# Nanobody substitutions against a YwqK family antitoxin

The target is a bacterial YwqK family antitoxin from a toxin-antitoxin system, possibly a single domain of it. The binding site spans several strands and loops, mixing aromatic and charged side chains.

Target sequence: MGAEEFGGDGVHVERHRDGSVRARGPVLDGKPEGYWEWFRLDGTKLRSGHFTDGEPVGEWATYDRQGRLYKTTQR

Starting nanobody: EVQLVESGGGLVQPGGSLRLSCAASRFDFSLYNMYWVRQAPGKGLEWVSEINLLLGITKYPDSVKGRFTISRDNAKNTLYLQMNSLRPEDTAVYYCAANDILYKRTSPLDFQYRGQGTLVTVSS

Backbone model:
Amino acid sequence: MGAEEFGGDGVHVERHRDGSVRARGPVLDGKPEGYWEWFRLDGTKLRSGHFTDGEPVGEWATYDRQGRLYKTTQR
Amino acid sequence: EVQLVESGGGLVQPGGSLRLSCAASRFDFSLYNMYWVRQAPGKGLEWVSEINLLLGITKYPDSVKGRFTISRDNAKNTLYLQMNSLRPEDTAVYYCAANDILYKRTSPLDFQYRGQGTLVTVSS
Repeated sequence: MGAEEFGGDGVHVERHRDGSVRARGPVLDGKPEGYWEWFRLDGTKLRSGHFTDGEPVGEWATYDRQGRLYKTTQR
Repeated sequence: EVQLVESGGGLVQPGGSLRLSCAASRFDFSLYNMYWVRQAPGKGLEWVSEINLLLGITKYPDSVKGRFTISRDNAKNTLYLQMNSLRPEDTAVYYCAANDILYKRTSPLDFQYRGQGTLVTVSS
């Protein structure tokens, strides 16, 4: 399993098995916080958005394999 | 369409162990919270386990805590449930389920996707 070893507060990076970034973003009090990004195995951006207190908030973006905005979701 | 296919069910004696697998396809597994739920004969659905898409957080009800372990392998799009110290009351059809983090649940058993299930029978 590819979870990163940041404990508590700070920037967290999760990786695919090949070592490339799967997801990254801040952690506050053991929960996702602030701006988070997800990436595919090929390095293209898949999704981004914000958390507050561990919950998705605001506008979230999903991107196609060419890096273009594909869909937005309001939370 | 998203597909979830459970396997690994069967007949096992009380005190035995069994590992269930759930193969997921046609979606990016890394964007989903994953769950196991079960339905015993003549009963409603019961939540059994949850694993968060981030930070490796897992949750269990008291009825299985300490005996069952949920895990996921995002590279293989596979969810697992290791069941130890099985009891007759664990007899049920076990379902794997998934919610995108952006899915707005209306109840604790509201799942965006659920598989067809695998039968576990715990009997002497």

All structures and effects on binding described here come from computation, not experiment. Residues are numbered sequentially along each chain, not by an antibody scheme; CDR1 to CDR3 are the nanobody's binding loops. Each trial modifies the reference, the best design so far, and is compared with it.

## Trial 1: Leu53→Pro and Leu54→Ile

What happens when these neighbouring CDR2 leucines change together?

Result: Predicted affinity increases. Ile54 keeps leucine's contacts with target Pro32, Trp36, Trp38 and Phe51, while position 53 releases target Arg22 and Trp38. Binder Asp28 gains a salt bridge to that arginine, and binder Ser30 gains side-chain hydrogen bonds to both residues. Neither substitution can be credited alone; both enter the reference.

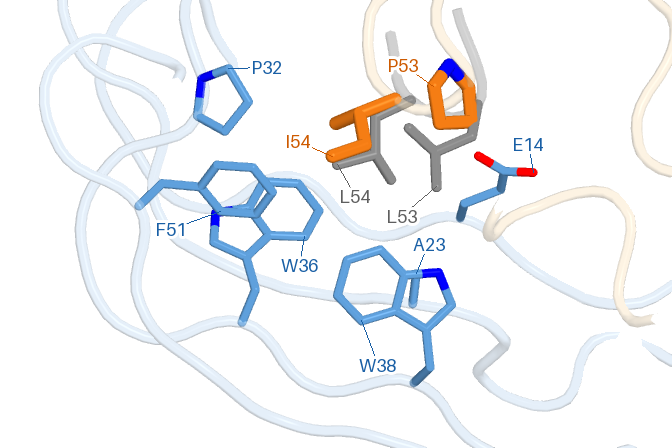
Leu53→Pro and Leu54→Ile near target Pro32, Trp36, Trp38 and Phe51, with old side chains gray, new ones orange and target residues blue. Here and below, any dashes link polar atoms that lie close in one sampled model; a bond that most other predictions lack is treated as absent in the text.

## Trial 2: Leu102→Phe

How does an aromatic ring fare at this CDR3 position?

Result: It is predicted to be severely damaging. Leucine rests against target Arg47, Pro56, Trp60 and Thr73. The ring may fit poorly, but the variant cannot be placed reliably, so its contacts are unknown. Leu102 stays.

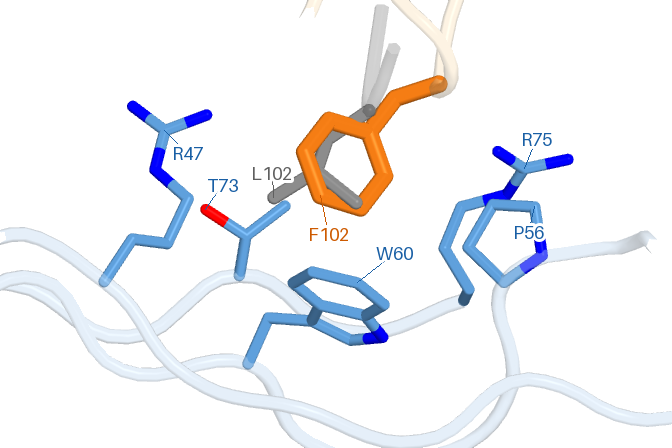
Leu102→Phe with target Arg47, Pro56, Trp60 and Thr73.

## Trial 3: Leu31→Phe

What does the same exchange do in CDR1?

Result: The modelled interaction gets weaker. Both side chains contact target Trp38, Leu46 and Arg47, but binder Asp28 loses its hold on target Arg22 and Leu46, suggesting that the ring disturbs its neighbours. Leu31 stays.

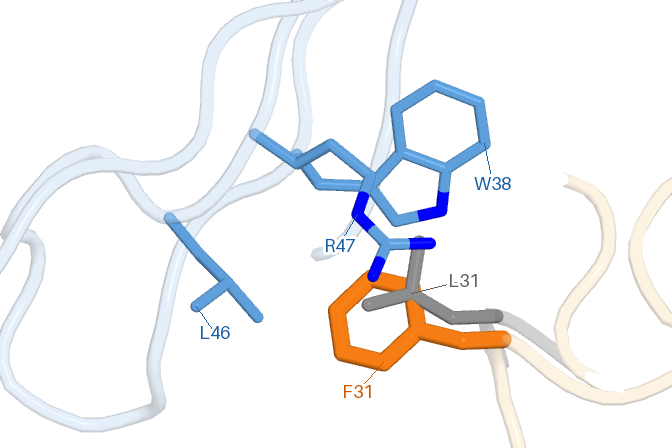
Leu31→Phe with target Trp38, Leu46 and Arg47.

## Trial 4: Ser30→Arg

What follows from a long, positive side chain here in CDR1?

Result: Predicted affinity decreases. Serine's hydrogen bonds to target Arg22 and Trp38 give way to a salt bridge with target Glu14. The new charge also sits near target Arg22, and repulsion may outweigh the gain. The reference is unchanged.

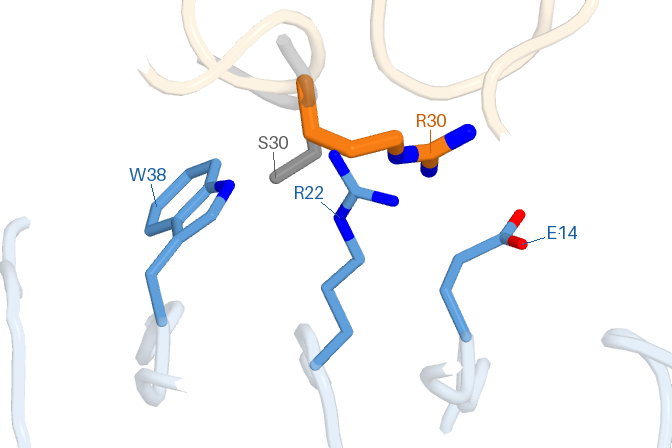
Ser30→Arg with target Glu14, Arg22 and Trp38.

## Trial 5: Asp28→Leu

What if this CDR1 acid becomes hydrophobic?

Result: The substitution is predicted to impair binding. Leucine still touches target Leu46 but cannot replace the salt bridge to target Arg22, which also loses its hydrogen bond with binder Ser30. These polar losses probably explain the cost. Asp28 stays.

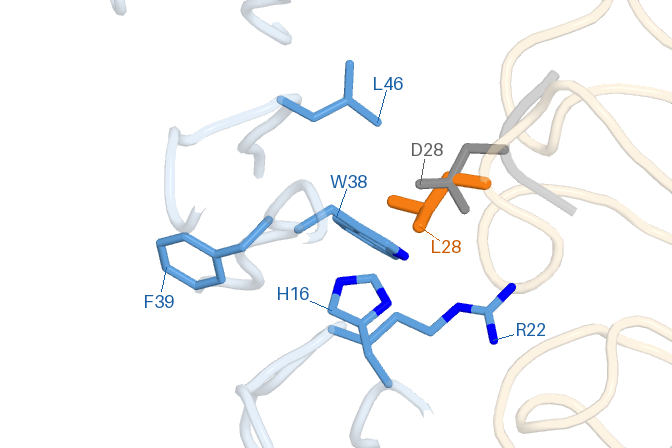
Asp28→Leu with target Arg22 and Leu46.

## Trial 6: Tyr103→Asp

How does an acid compare with this CDR3 tyrosine?

Result: It is predicted to be damaging. Either residue only grazes target Arg75. Elsewhere, backbone hydrogen bonds form while binder Asp28 loses its salt bridge, so the contacts offer no clear explanation. Tyr103 stays.

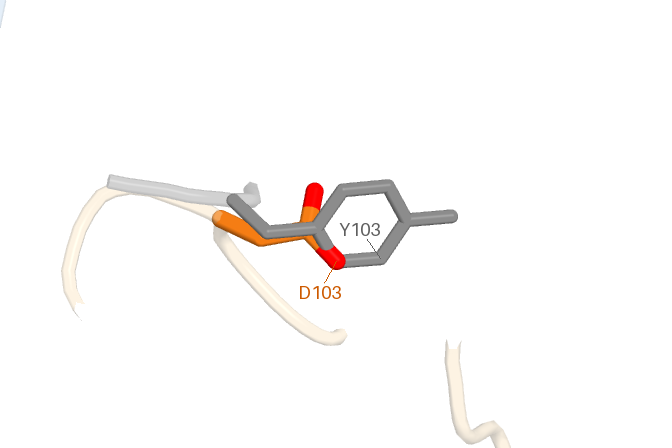
Tyr103→Asp, with no target residue near enough to draw.

## Trial 7: Ile57→Ser

What does a small polar residue do at this CDR2 position?

Result: It is predicted to be tolerated, with little change. Isoleucine only brushes target Gly30 and serine makes no lasting contact, so there is probably little to lose. The reference keeps Ile57.

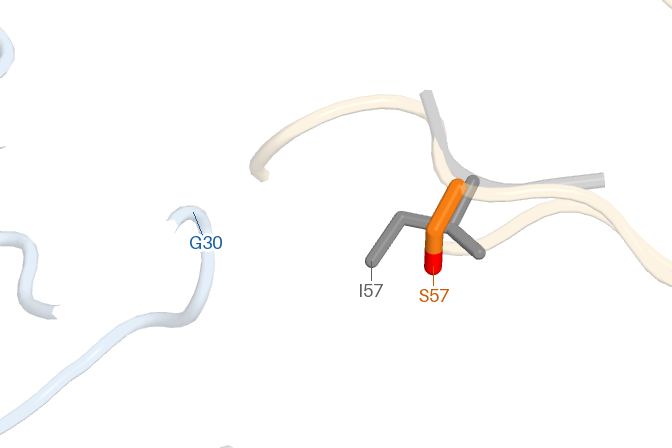
Ile57→Ser with target Gly30.

## Trial 8: Asp100→Ser

What happens when this CDR3 residue loses its charge?

Result: Predicted affinity decreases sharply. Aspartate forms a salt bridge with target Arg47, which the shorter, neutral serine scarcely reaches. That charge pair appears to be an anchor, and Asp100 stays.

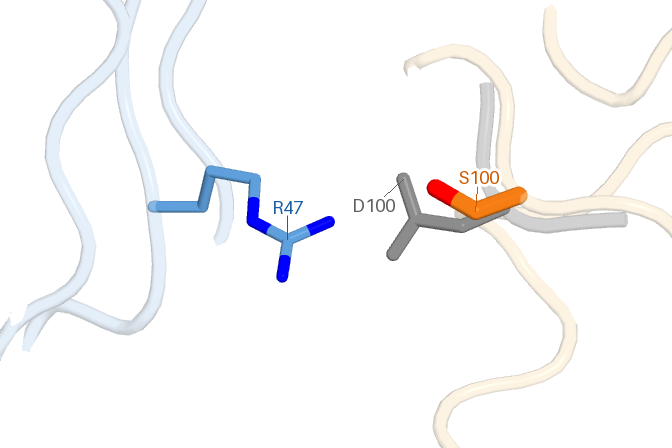
Asp100→Ser with target Arg47.

## Trial 9: Ile101→Val

What is the effect of trimming one carbon here in CDR3?

Result: The modelled interaction gets weaker. Valine keeps the backbone hydrogen bond to target Arg75 but contacts target Phe51 instead of Trp38 and Trp60. Spanning the tryptophans seems to require the larger side chain. Ile101 stays.

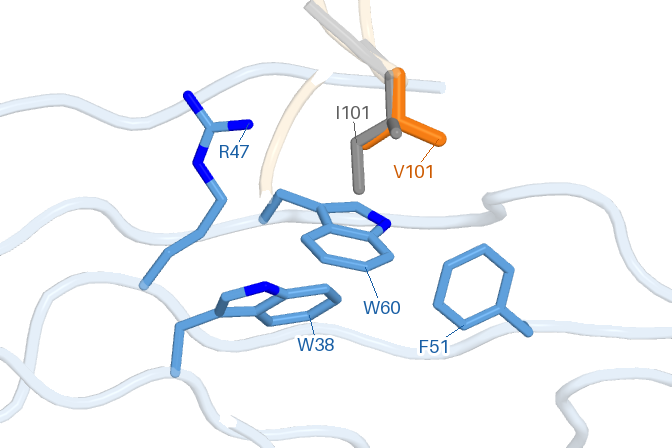
Ile101→Val with target Trp38, Phe51 and Trp60.

## Trial 10: Ile54→Leu and Leu55→Gly

What if CDR2 regains one leucine and loses the next?

Result: Predicted affinity is about the same. Position 54 loses target Trp38 and Phe51, and glycine gives up leucine's contacts with target His12, Val27, Gly30 and Lys31. Binder Ile57 picks up that lysine, which hardly explains why the losses cost so little. Neither substitution is kept.

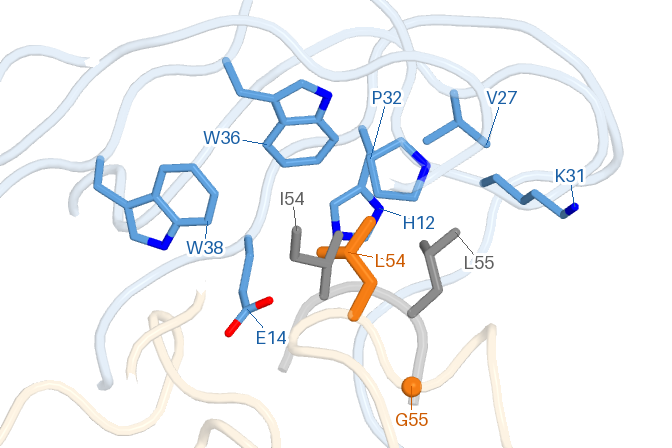
Ile54→Leu and Leu55→Gly with target His12, Val27, Lys31, Pro32 and Trp36.

## Trial 11: Ile101→Leu and Lys104→Leu

How does CDR3 respond to two more leucines?

Result: The pair is predicted to be tolerated, without clear gain. Leu101 still spans target Trp38 and Trp60 and adds Pro56, while Leu104 lies against target Arg75 as lysine does. Similar packing may explain the similar outcome. The reference is unchanged.

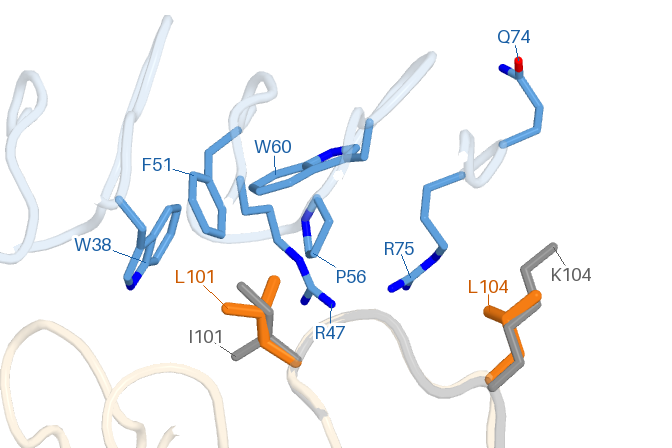
Ile101→Leu and Lys104→Leu with target Trp38, Pro56, Trp60 and Arg75.

## Trial 12: Ile57→Thr and Leu102→Tyr

What do hydroxyl-bearing residues do in CDR2 and CDR3?

Result: They are predicted to impair binding greatly. Thr57 has no stable contact. Tyr102 keeps leucine's partners and adds target Arg75, which loses its hydrogen bond to the backbone of binder Ile101. Trials 2 and 7 point toward the ring as the cause without isolating it. Both are discarded.

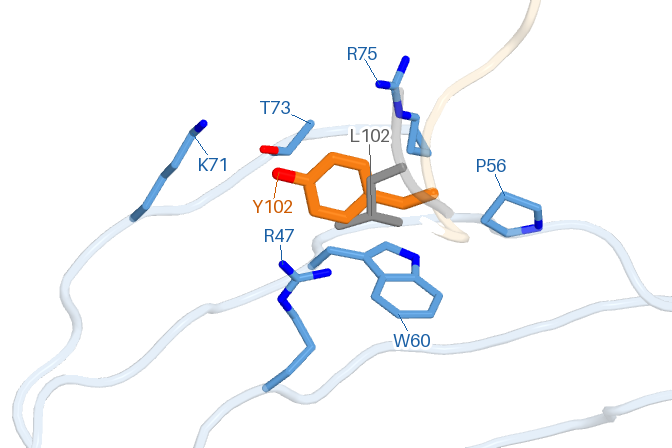
Leu102→Tyr with target Arg47, Trp60, Thr73 and Arg75.

## Trial 13: Leu31→Lys and Tyr103→Phe

What if CDR1 gains a positive charge while CDR3 loses a hydroxyl?

Result: The modelled interaction gets much weaker. Binder Lys31 loses leucine's contact with target Trp38 and brings its charge close to target Arg47, while position 103 remains peripheral. Repulsion and lost packing are plausible causes, though the substitutions are not separated. Neither is kept.

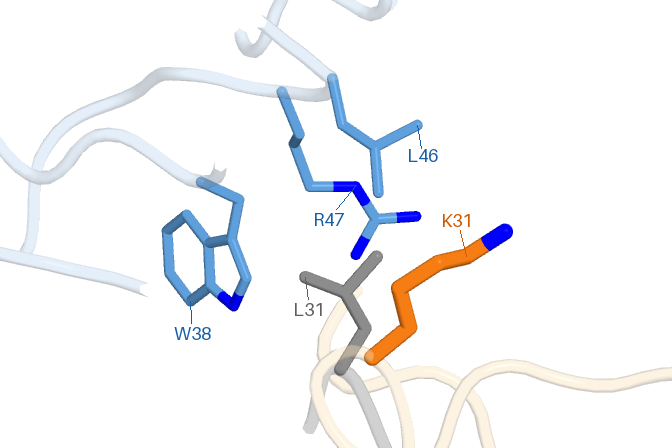
Leu31→Lys with target Trp38, Leu46 and Arg47.

## Trial 14: Leu102→Glu

How does a second CDR3 acid fare beside target Arg47?

Result: Predicted affinity decreases steeply. Glutamate forms salt bridges with target Arg47 and Lys71 and a hydrogen bond with Thr73, but loses target Pro56. The new bonds may not repay the cost of stripping water from a charge beside target Trp60. Leu102 stays.

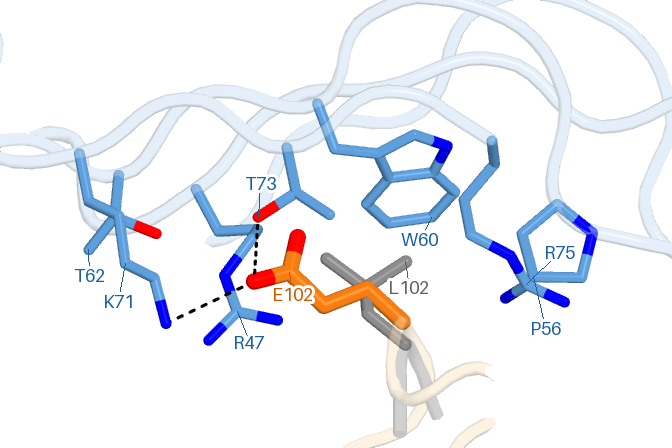
Leu102→Glu with target Arg47, Trp60, Lys71 and Thr73.

## Trial 15: Ser30→Met

What does a flexible, nonpolar side chain do here in CDR1?

Result: It is predicted to be advantageous. Methionine gives up serine's side-chain hydrogen bonds, keeps the backbone bond to target Trp38, and lies along target Glu14 and Arg22. It may gain packing without the repulsion that arginine brings. Met30 enters the reference.

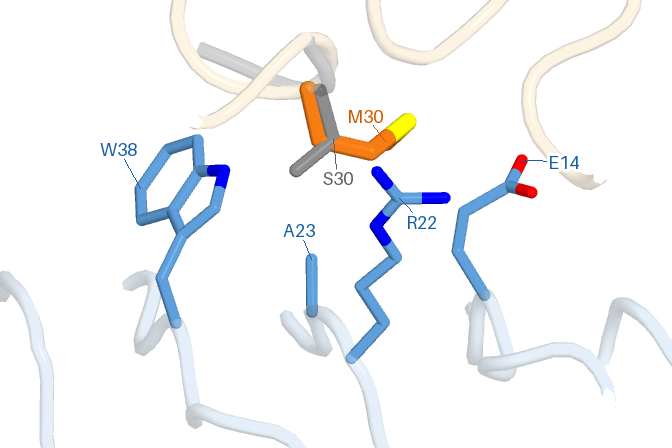
Ser30→Met with target Glu14, Arg22 and Trp38.

## Trial 16: Ile57→Leu and Leu102→Trp

What comes of pairing an isomer swap in CDR2 with tryptophan in CDR3?

Result: The combination is predicted to be highly damaging. Position 57 remains marginal. Trp102 loses leucine's contacts with target Arg47 and Pro56, and binder Ile101 loses its backbone bond to target Arg75. Poor fit of the ring is the likelier cause, though untested alone. Both are discarded.

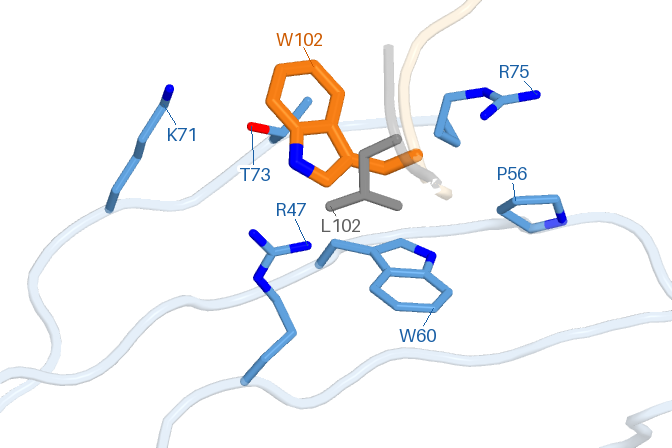
Leu102→Trp with target Arg47, Pro56, Trp60 and Thr73.

## Trial 17: Met30→Asp

How does a short acid compare with methionine in CDR1?

Result: The modelled interaction gets stronger. Aspartate leaves target Glu14, keeps the backbone bond to target Trp38 and forms a salt bridge with target Arg22. CDR2 also gains backbone hydrogen bonds, from Pro53 to target Arg22 and from Leu55 to target Glu14. Charge pairing and a better-seated CDR2 may both contribute. Asp30 enters the reference.

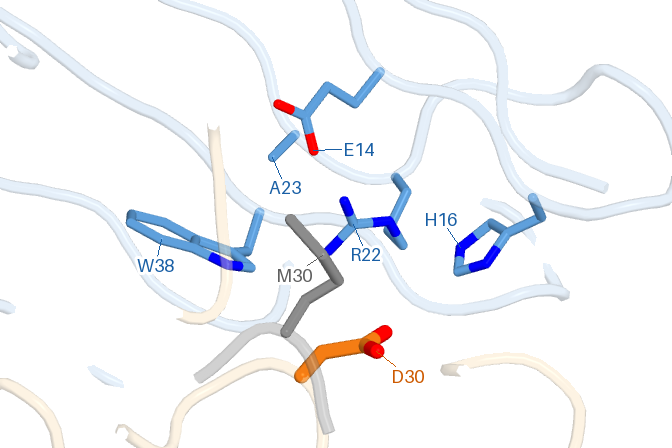
Met30→Asp with target Glu14, Arg22 and Trp38.

## Trial 18: Leu55→Gln and Ile57→Asn

What if two hydrophobic CDR2 residues become amides?

Result: Predicted affinity decreases greatly. Leu55 contacts target His12, Val27, Lys31, Pro32 and Trp36, whereas glutamine only skims the surface and Asn57 finds no steady partner. Lost packing may contribute, but glycine's tolerance in trial 10, on an earlier reference, makes that explanation incomplete. Neither is kept.

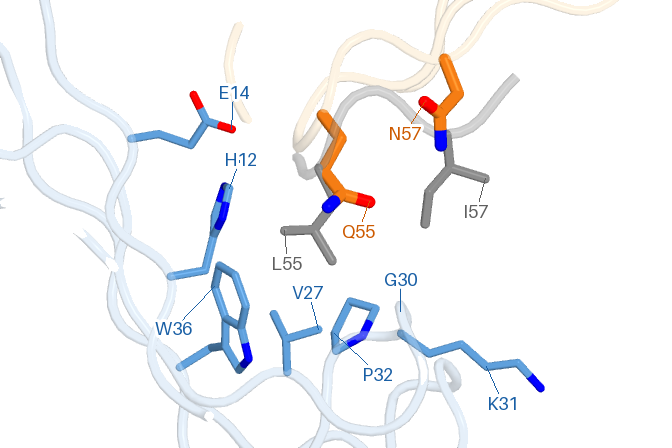
Leu55→Gln and Ile57→Asn with target His12, Val27, Gly30 and Pro32.

## Trial 19: Leu55→Tyr and Leu102→His

How do polar rings fare in place of these CDR2 and CDR3 leucines?

Result: They are predicted to impair binding severely. The leucines occupy separate patches, around target Pro32 and Trp60. The variant has no dependable modelled position, so the damage cannot be traced to particular contacts or either substitution. The reference stands.

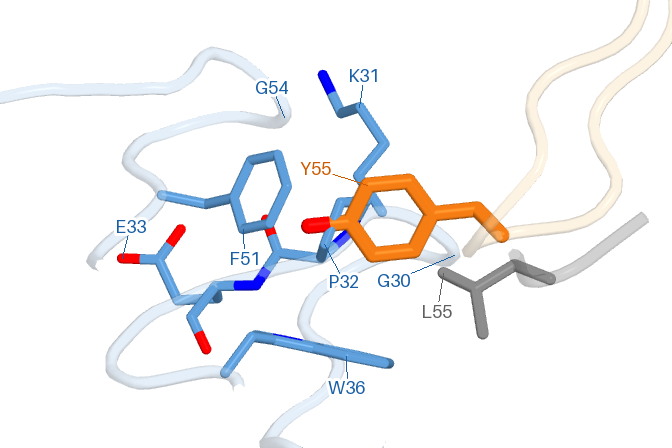
Leu55→Tyr, overlaid on the reference's pose, with target Lys31, Pro32 and Trp36.

## The final design

The best design comes from trial 17 and carries Ser30→Asp, Leu53→Pro and Leu54→Ile. Its predicted affinity is far higher than the starting nanobody's.

Final sequence: EVQLVESGGGLVQPGGSLRLSCAASRFDFDLYNMYWVRQAPGKGLEWVSEINPILGITKYPDSVKGRFTISRDNAKNTLYLQMNSLRPEDTAVYYCAANDILYKRTSPLDFQYRGQGTLVTVSS

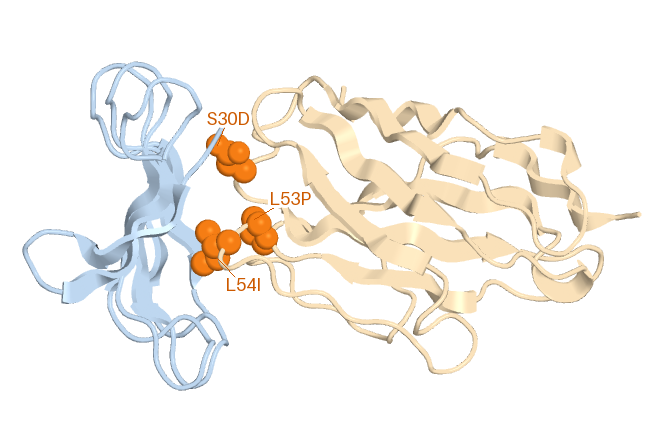
The final complex, with the target pale blue, the binder pale orange and side chains that differ from the start as orange spheres.

## What this target wants from a binder

The predictions favor aliphatic side chains on the target's aromatic surface and well-placed acids at its arginines. Binder Asp100 pairs with target Arg47, and binder Asp30 with target Arg22. Aspartate is also preferred to leucine at binder position 28.

For packing, they favor binder Leu31 against target Trp38, an isoleucine-sized residue at 101 across target Trp38 and Trp60, and especially binder Leu102. In CDR2, the preferred combination is Pro53 with Ile54, alongside Leu55, although the evidence at 55 is mixed. Binder positions 57 and 104 appear more permissive.

The predictions argue against rings at binder positions 31 and 102, positive charges at 30 and 31, valine at 101, and paired amides at 55 and 57. Acids are disfavored at 102 and 103: extra salt bridges need not raise predicted affinity when they replace a well-fitting hydrophobic side chain.